# A nanobody against an ABM domain, side chain by side chain

A tryptophan sits on a helix of our target, an ABM domain-containing protein from Porticoccaceae, with a phenylalanine one turn away and lysines and glutamates around them. This is where a designed nanobody is modelled to dock. Every structure and binding effect here comes from computation, and none has been measured.

The target sequence: MIIRLFKAKIHPGKLNSWEEKVEKFSIPWLKEQEGLLEYYPGKPLSDQSRVYSMLSLWESIEVLKKAVGEDWEQVVLLEDEASLVEEASVEHFEFFGAPPAWLDSEA

The starting nanobody: DVQLVESGGGLVQPGGSLRLSCAASGDTSGINVMGWYRQAPGKQRELVATIFSKGITYYADSVKGRFTISRDNAKNTVYLQMNSLRPEDTAVYYCNAGDYRGFRFLADYWGQGTLVTVSS

Structure prediction before any mutation:
């Protein structure tokens, strides 16, 4: 299982636009991906941070590549995203603990 | 490239119904979301409805319960069934299709628009 941690710092005055994009487009897209196990969208605890996150759990690197493409380890900001996103990063980790009990019940 | 062809616009009386169609052609292999936007004179273009490839939908509050989006994946066609039409639904309706991944469109495409006029 692969953990994907996406983070984006959003330009001042664009936070509501980002939240709307995540709710209307990013979450529906995630729900359609085969091999996605869980997702946890995060918003900043502090108004000063402006950093949003998406923590997701995937069955394998193969299914993650099918979802986000061959450039899965990189963040690419297009011109349209640059109007909302000041900076972004993505990191990946191998899951090495026991799965939570509720993952075993989702089959 | 992808080409979008809209049809089904026209003049209809208040309370009437209309069905818009949008056919996608070309290299559609990456298209995973299709939808409809509209623009009334002097107003900004607004989202009306979207549908993702496995059927997850989203509707603007102003049309929820009156409009229904559907998709025929075999034909690469999206439909907008518009019921209980009102004069405020008068606008040019634009088809949109895209390759949306994570938090971005890798590509999106727009039709030329079809005019819907709701008037007595």

Numbering runs sequentially along each chain, without an antibody numbering scheme. The nanobody's CDR2 loop lies against target Pro28 and Glu32, while CDR3 stretches from target Trp29 toward Trp18 and Glu81. Both loops touch target Phe25. Each mutant is made from, and compared with, the current lead, which at first is the starting design.

## The aromatic rings and tip of CDR3

What happens when Tyr100→Asp and Phe103→Leu are made together? Predicted affinity is far lower, and both edits are dropped. In the starting design, binder Tyr100 packs against target Lys21, Phe25, Ser26 and Trp29 and hydrogen-bonds to Ser26, while binder Phe103 reaches target Phe6 and Trp18. The mutant has no reliable pose, so its contacts cannot be read, and this pairing cannot tell us which edit is responsible.

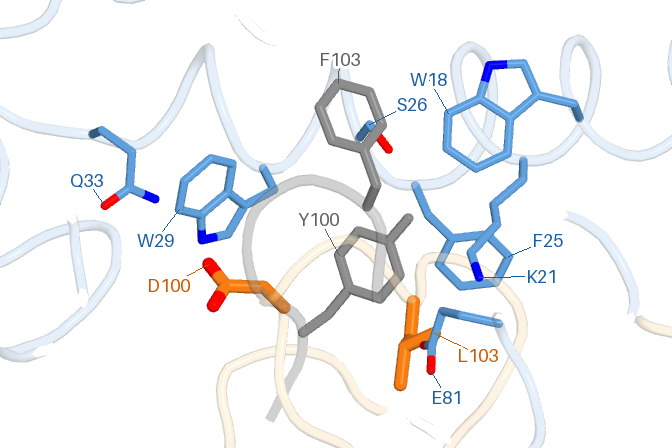
Tyr100→Asp and Phe103→Leu laid onto the earlier design's pose near target Trp18, Phe25 and Trp29, with old side chains gray, new ones orange and target residues blue. Only one of the repeated predictions is pictured each time, with dashes for its possible hydrogen bonds; a bond that most other predictions lack is treated as absent in the text.

How does Arg104→His fare, one residue along? It is predicted to strengthen binding and becomes the current lead. The arginine lay against target Val76 and Glu81, hydrogen-bonding to the Val76 backbone. Histidine rests on target Leu78 and Glu81 and hydrogen-bonds to the latter, though binder Arg101 slips off target Val68. A more compact side chain may settle better beside Leu78.

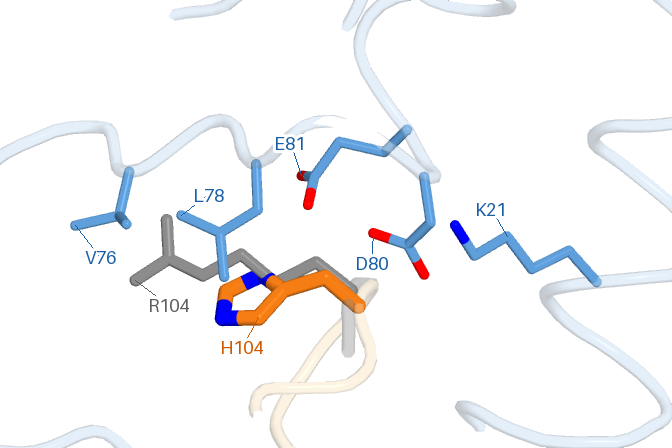
Arg104→His beside target Val76, Leu78 and Glu81.

## CDR2 around Glu32, and the flank of CDR3

What comes of pairing Phe52→Trp with Ile56→Thr in CDR2? The mutant is superior by the score, and both edits are carried forward. Tryptophan offers a broader ring to the same target residues that phenylalanine covered: Phe25, Pro28, Trp29 and Glu32. Threonine keeps isoleucine's contact with target Pro28, loosens that with Lys31 and adds a side-chain hydrogen bond to Glu32. Meanwhile, binder Thr50 leaves Phe25, and binder Ser53 loses its side-chain bond to Glu32. Either edit, or both, could account for the gain.

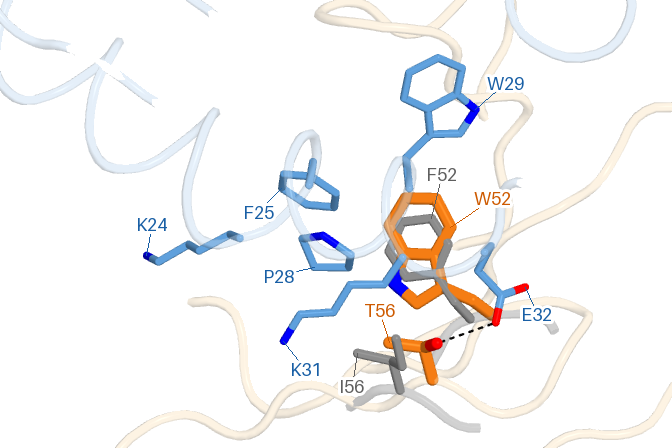
Phe52→Trp and Ile56→Thr with target Phe25, Pro28, Trp29 and Glu32.

Does Leu106→Ile, on the flank of CDR3, make a difference? Predicted affinity is essentially unchanged, so leucine stays. Both isomers only graze target Leu78, which probably leaves their branching little to act on. Binder Tyr100 loses touch with target Lys21 at no evident cost.

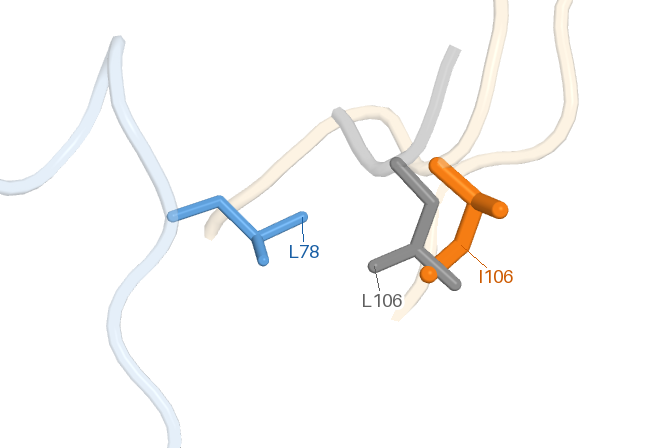
Leu106→Ile next to target Leu78.

What about Lys54→Thr in the CDR2 turn? This mutant scores far below the current lead and is set aside. Lysine forms a salt bridge with target Glu34 and helps hold Glu32 through backbone hydrogen bonds. Threonine still touches and hydrogen-bonds to Glu32, but the salt bridge disappears, as do the backbone bonds from binder residues 53 to 55. Binder Thr56 also leaves target Pro28. The long, positive side chain seems to secure the whole turn against this acidic spot.

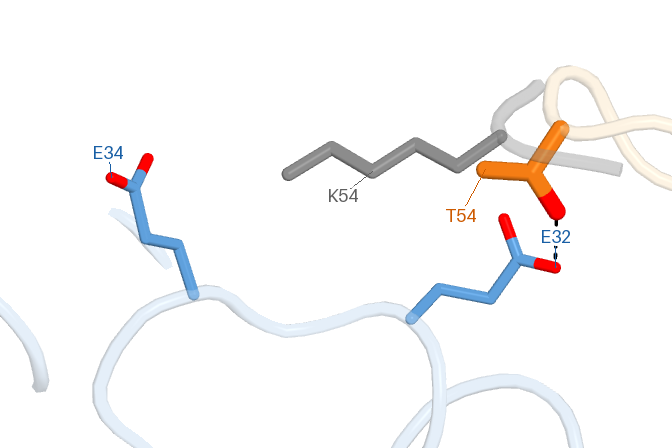
Lys54→Thr facing target Glu32 and Glu34.

And Thr56→Trp, just beyond the turn? The edit is predicted to weaken binding sharply, so threonine remains. Threonine sits against target Pro28 and bonds to Glu32 through both backbone and side chain. Tryptophan touches only target Lys31, and binder Gly55 loses its own bond to Glu32. The ring is probably too bulky to let the loop sit close.

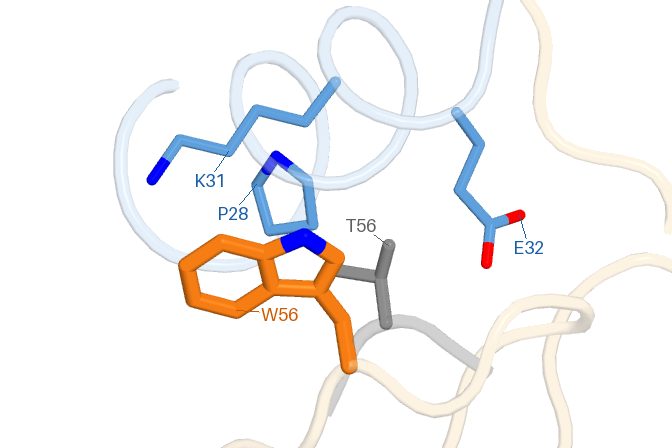
Thr56→Trp near target Pro28, Lys31 and Glu32.

## Along the length of CDR3

What does His104→Ile do? The mutant scores about level with the current lead, which keeps its histidine. Isoleucine cannot make the hydrogen bond to target Glu81, but it still packs against that residue and Leu78, and adds Leu77. The bond appears dispensable, perhaps because nonpolar contact makes up for it.

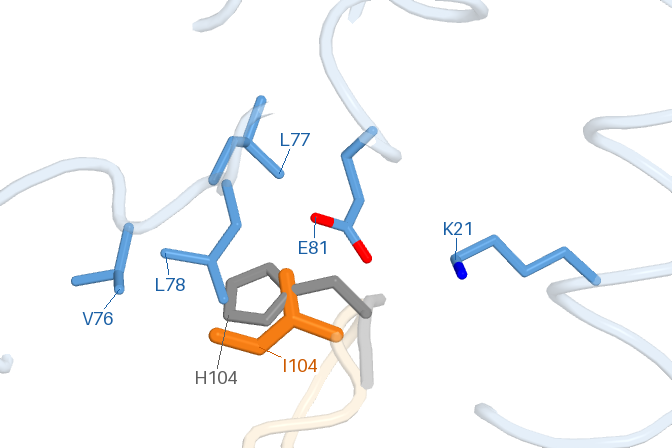
His104→Ile against target Leu77, Leu78 and Glu81.

How does Arg101→His compare? It is inferior by the score and is not kept. Arginine only brushes target Trp29, Lys66 and Ala67, whereas histidine makes a hydrogen bond to the Ala67 backbone. Elsewhere, binder Tyr58 picks up target Glu23, but binder Gly102 loses its backbone bond to target Ser26, and framework Leu47 comes off target Phe25. The new bond may come at the price of how the rest of the interface sits.

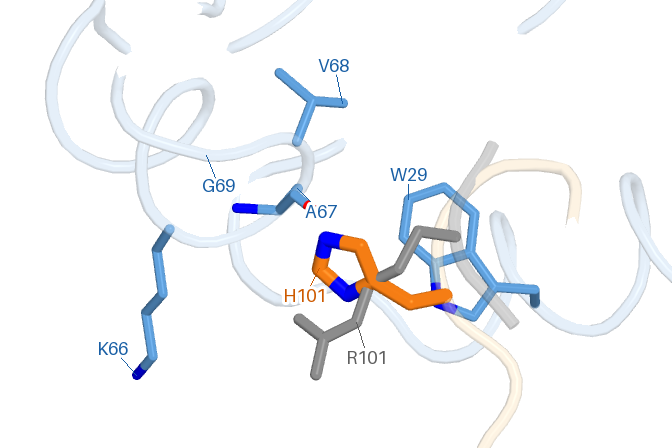
Arg101→His near target Trp29, Lys66, Ala67 and Val68.

What if Phe103→Leu is combined with Leu106→Tyr? Predicted affinity stays about the same, and neither edit is adopted. Leu103 gives up phenylalanine's contacts with target Leu77 and Glu81 but keeps Phe6, Trp18 and the backbone bond to Lys21. Tyr106 finds no lasting partner where leucine grazed Leu78. A nonpolar side chain without a ring thus looks workable at 103. That casts suspicion on Tyr100→Asp in the first mutant, although the backgrounds differ.

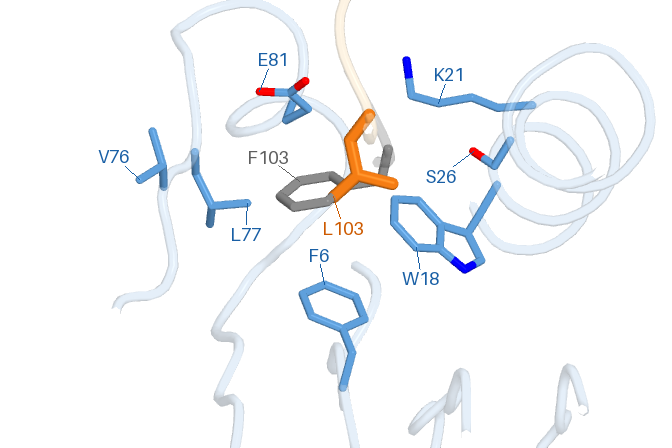
Phe103→Leu with target Phe6, Trp18, Lys21 and Leu77.

Where does Tyr100→Glu leave the design? It scores far below the current lead, and tyrosine stays. Of tyrosine's contacts with target Lys21, Phe25, Ser26 and Trp29, only the backbone bond to Trp29 survives. Binder Phe103 also loses its bond to Lys21, and binder His104 its bond to Glu81. A carboxylate is plausibly a poor match for aromatic neighbours on a target already rich in acids.

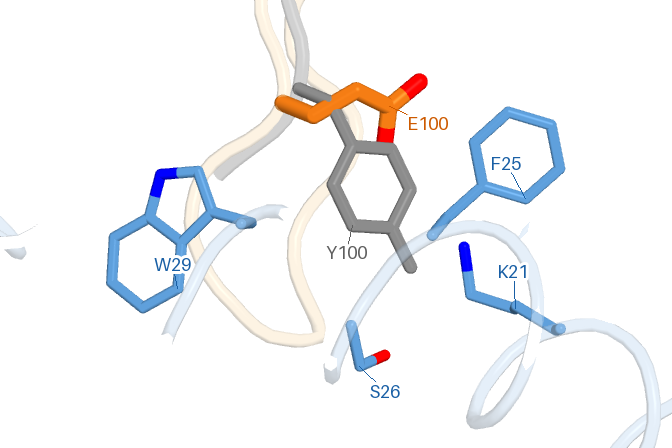
Tyr100→Glu among target Lys21, Phe25, Ser26 and Trp29.

And the opposite charge, Tyr100→Arg? The score hardly moves, and the current lead stands. Arginine retains only the packing against target Phe25, without tyrosine's hydrogen bonds. However, binder Phe103 and Phe105 gain contact with target Lys21, and binder Tyr58 with Glu23. Those gains may compensate, and arginine's long side chain with its flat, positive tip may partly stand in for a ring.

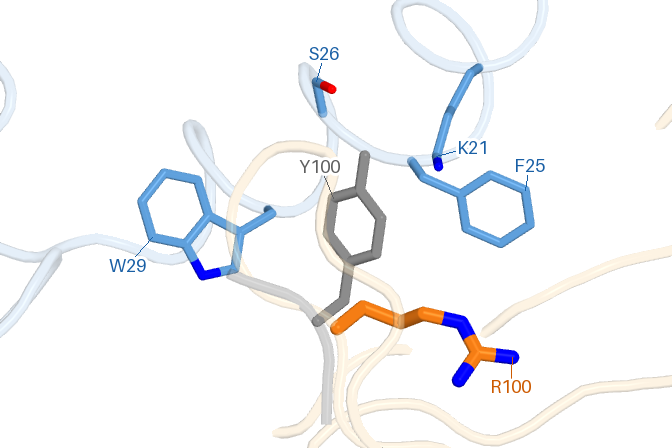
Tyr100→Arg alongside target Phe25, Ser26 and Trp29.

## On and around the Phe25 and Trp29 patch

What is the effect of Trp52→Val in CDR2? Predicted affinity is much lower, and the edit is discarded. Tryptophan spans target Phe25, Pro28, Trp29 and Glu32, and with valine the model settles on no dependable pose. Valine is probably too small to cover that surface.

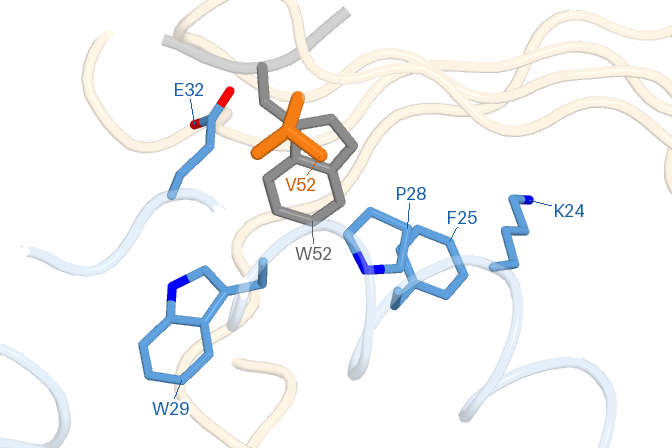
Trp52→Val with target Phe25, Pro28, Trp29 and Glu32.

How does the nonpolar edit Tyr100→Leu turn out? The mutant is far inferior by the score and goes no further. Leucine still touches target Phe25 and Trp29 and keeps the backbone bond to Trp29, but loses Lys21 and Ser26. Binder Gly102 also lets go of Ser26, and binder Phe103 trades target Phe6 and Trp18 for Trp29. Hydrophobicity alone seems insufficient to keep CDR3 in place.

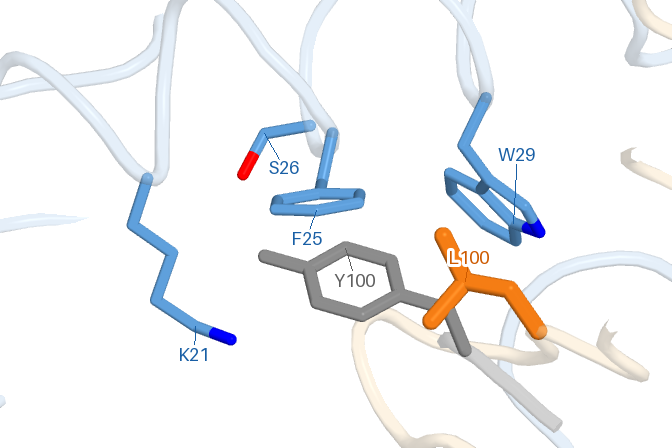
Tyr100→Leu near target Phe25, Ser26 and Trp29.

What about a neutral polar residue, with Tyr100→Asn? This edit is predicted to weaken binding greatly, so tyrosine is retained. Asparagine makes only glancing contact with target Phe25 and Trp29 and none of tyrosine's hydrogen bonds. Reach may be the common thread, since tyrosine and arginine both extend farther than the residues that score poorly here.

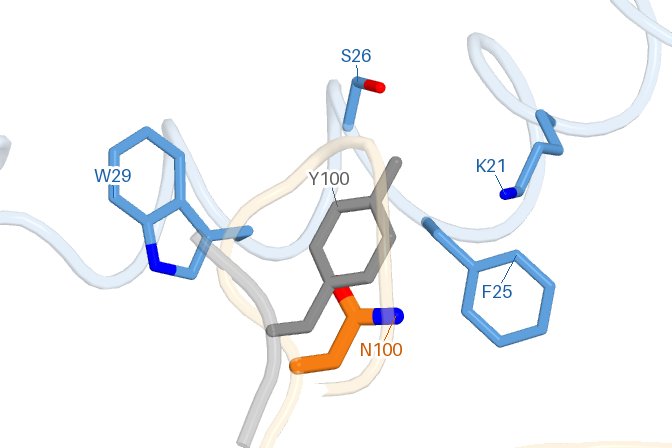
Tyr100→Asn beside target Lys21, Phe25, Ser26 and Trp29.

Next door, what does Asp99→Glu change? The mutant scores above the current lead and takes its place. Neither aspartate nor glutamate holds a steady contact with the target, and the only contact gained is between binder Phe105 and target Lys21. An indirect effect on the shape of CDR3 is possible, but the contacts do not explain this result.

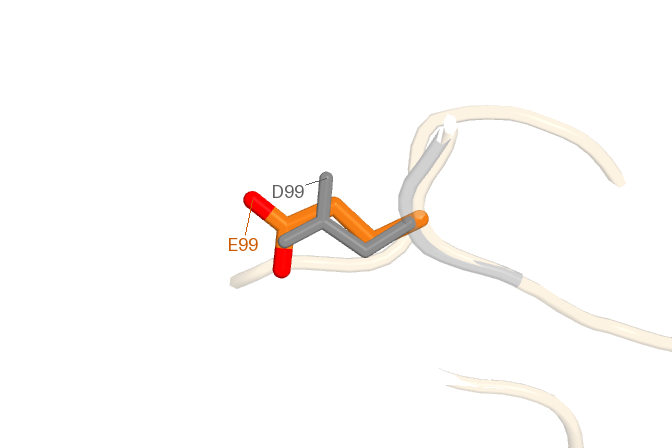
Asp99→Glu, with no target residue close enough to be drawn.

How does Trp52→Ile perform in this new background? Predicted affinity is far lower, and tryptophan stays. As with valine, no trustworthy pose emerges to replace the ring's contacts with target Phe25, Pro28, Trp29 and Glu32. Phenylalanine and tryptophan both support a docked complex, which suggests that this patch calls for a broad, flat aromatic face.

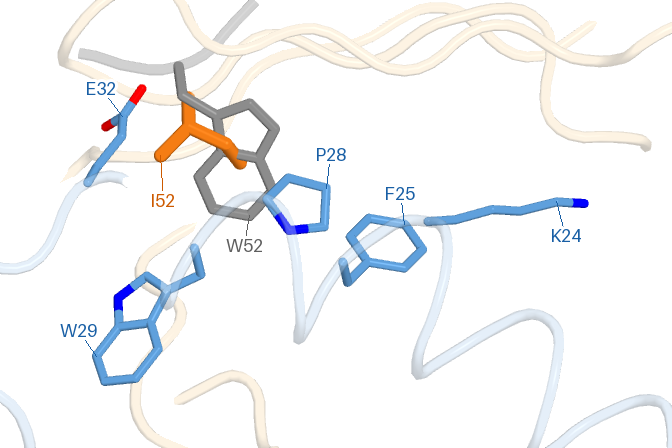
Trp52→Ile by target Phe25, Pro28, Trp29 and Glu32.

## The edges of the interface

Does Tyr58→Phe matter at the end of CDR2? The two designs score about alike, and the edit is not taken up. Removing the hydroxyl costs the contact with target Glu23, while the ring stays against Lys24. The hydroxyl therefore seems to contribute little.

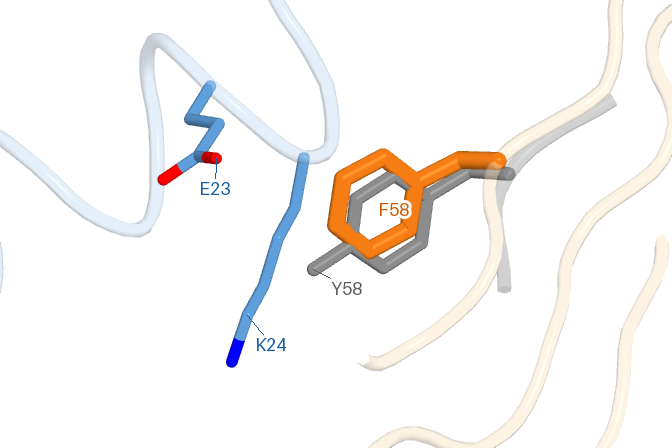
Tyr58→Phe next to target Glu23 and Lys24.

What does His104→Asn bring to CDR3? Predicted affinity is about unchanged, so histidine remains. Asparagine swaps the hydrogen bond to target Glu81 for bonds to the Val76 and Leu78 backbone, and packs against Leu77, Leu78 and Glu81. Binder Phe103 shifts toward target Val22 and Ser26, and binder Phe105 gains a backbone bond to Glu81. Histidine, isoleucine and asparagine all touch Leu78, as the original arginine did not, which may be why such different chemistries score alike.

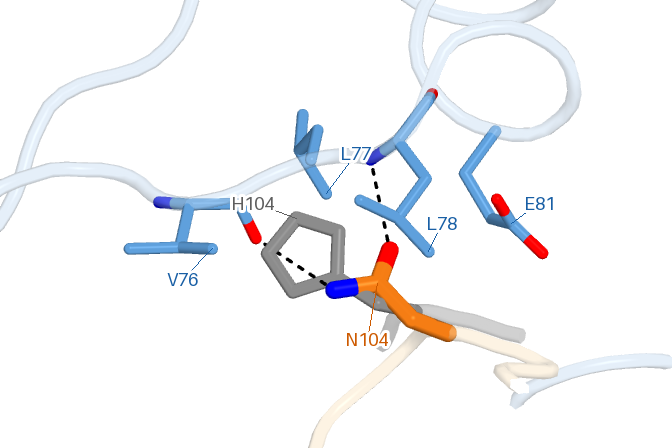
His104→Asn with target Val76, Leu77, Leu78 and Glu81.

## What this target wants from a binder

The best design carries Phe52→Trp, Ile56→Thr, Asp99→Glu and Arg104→His. It scores far above the starting nanobody, and its interface is modelled with confidence.

Its sequence: DVQLVESGGGLVQPGGSLRLSCAASGDTSGINVMGWYRQAPGKQRELVATIWSKGTTYYADSVKGRFTISRDNAKNTVYLQMNSLRPEDTAVYYCNAGEYRGFHFLADYWGQGTLVTVSS

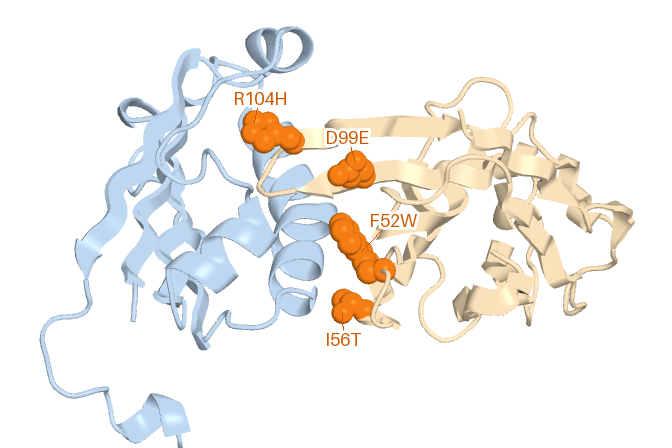
The whole final complex, with the target pale blue, the binder pale orange and the side chains that differ from the start as orange spheres.

In CDR2, the predictions favor an aromatic ring at binder position 52, covering target Phe25, Pro28 and Trp29. Beside it they favor a turn that wraps target Glu32 in hydrogen bonds, with lysine at 54 near target Glu34 and a compact residue such as threonine at 56.

In CDR3, they favor tyrosine at 100, with arginine the only tested replacement that keeps pace, and they prefer arginine to histidine at 101. Position 103 appears to suit a nonpolar side chain reaching target Phe6 and Trp18, while 104 accepts polar or nonpolar residues that touch target Leu78. Glutamate is preferred to aspartate at 99 for unclear reasons, and positions 58 and 106 tolerate the edits tried.

The choices to avoid, as far as predicted binding goes, are valine or isoleucine at 52, threonine at 54, tryptophan at 56, and acidic or shorter side chains at 100.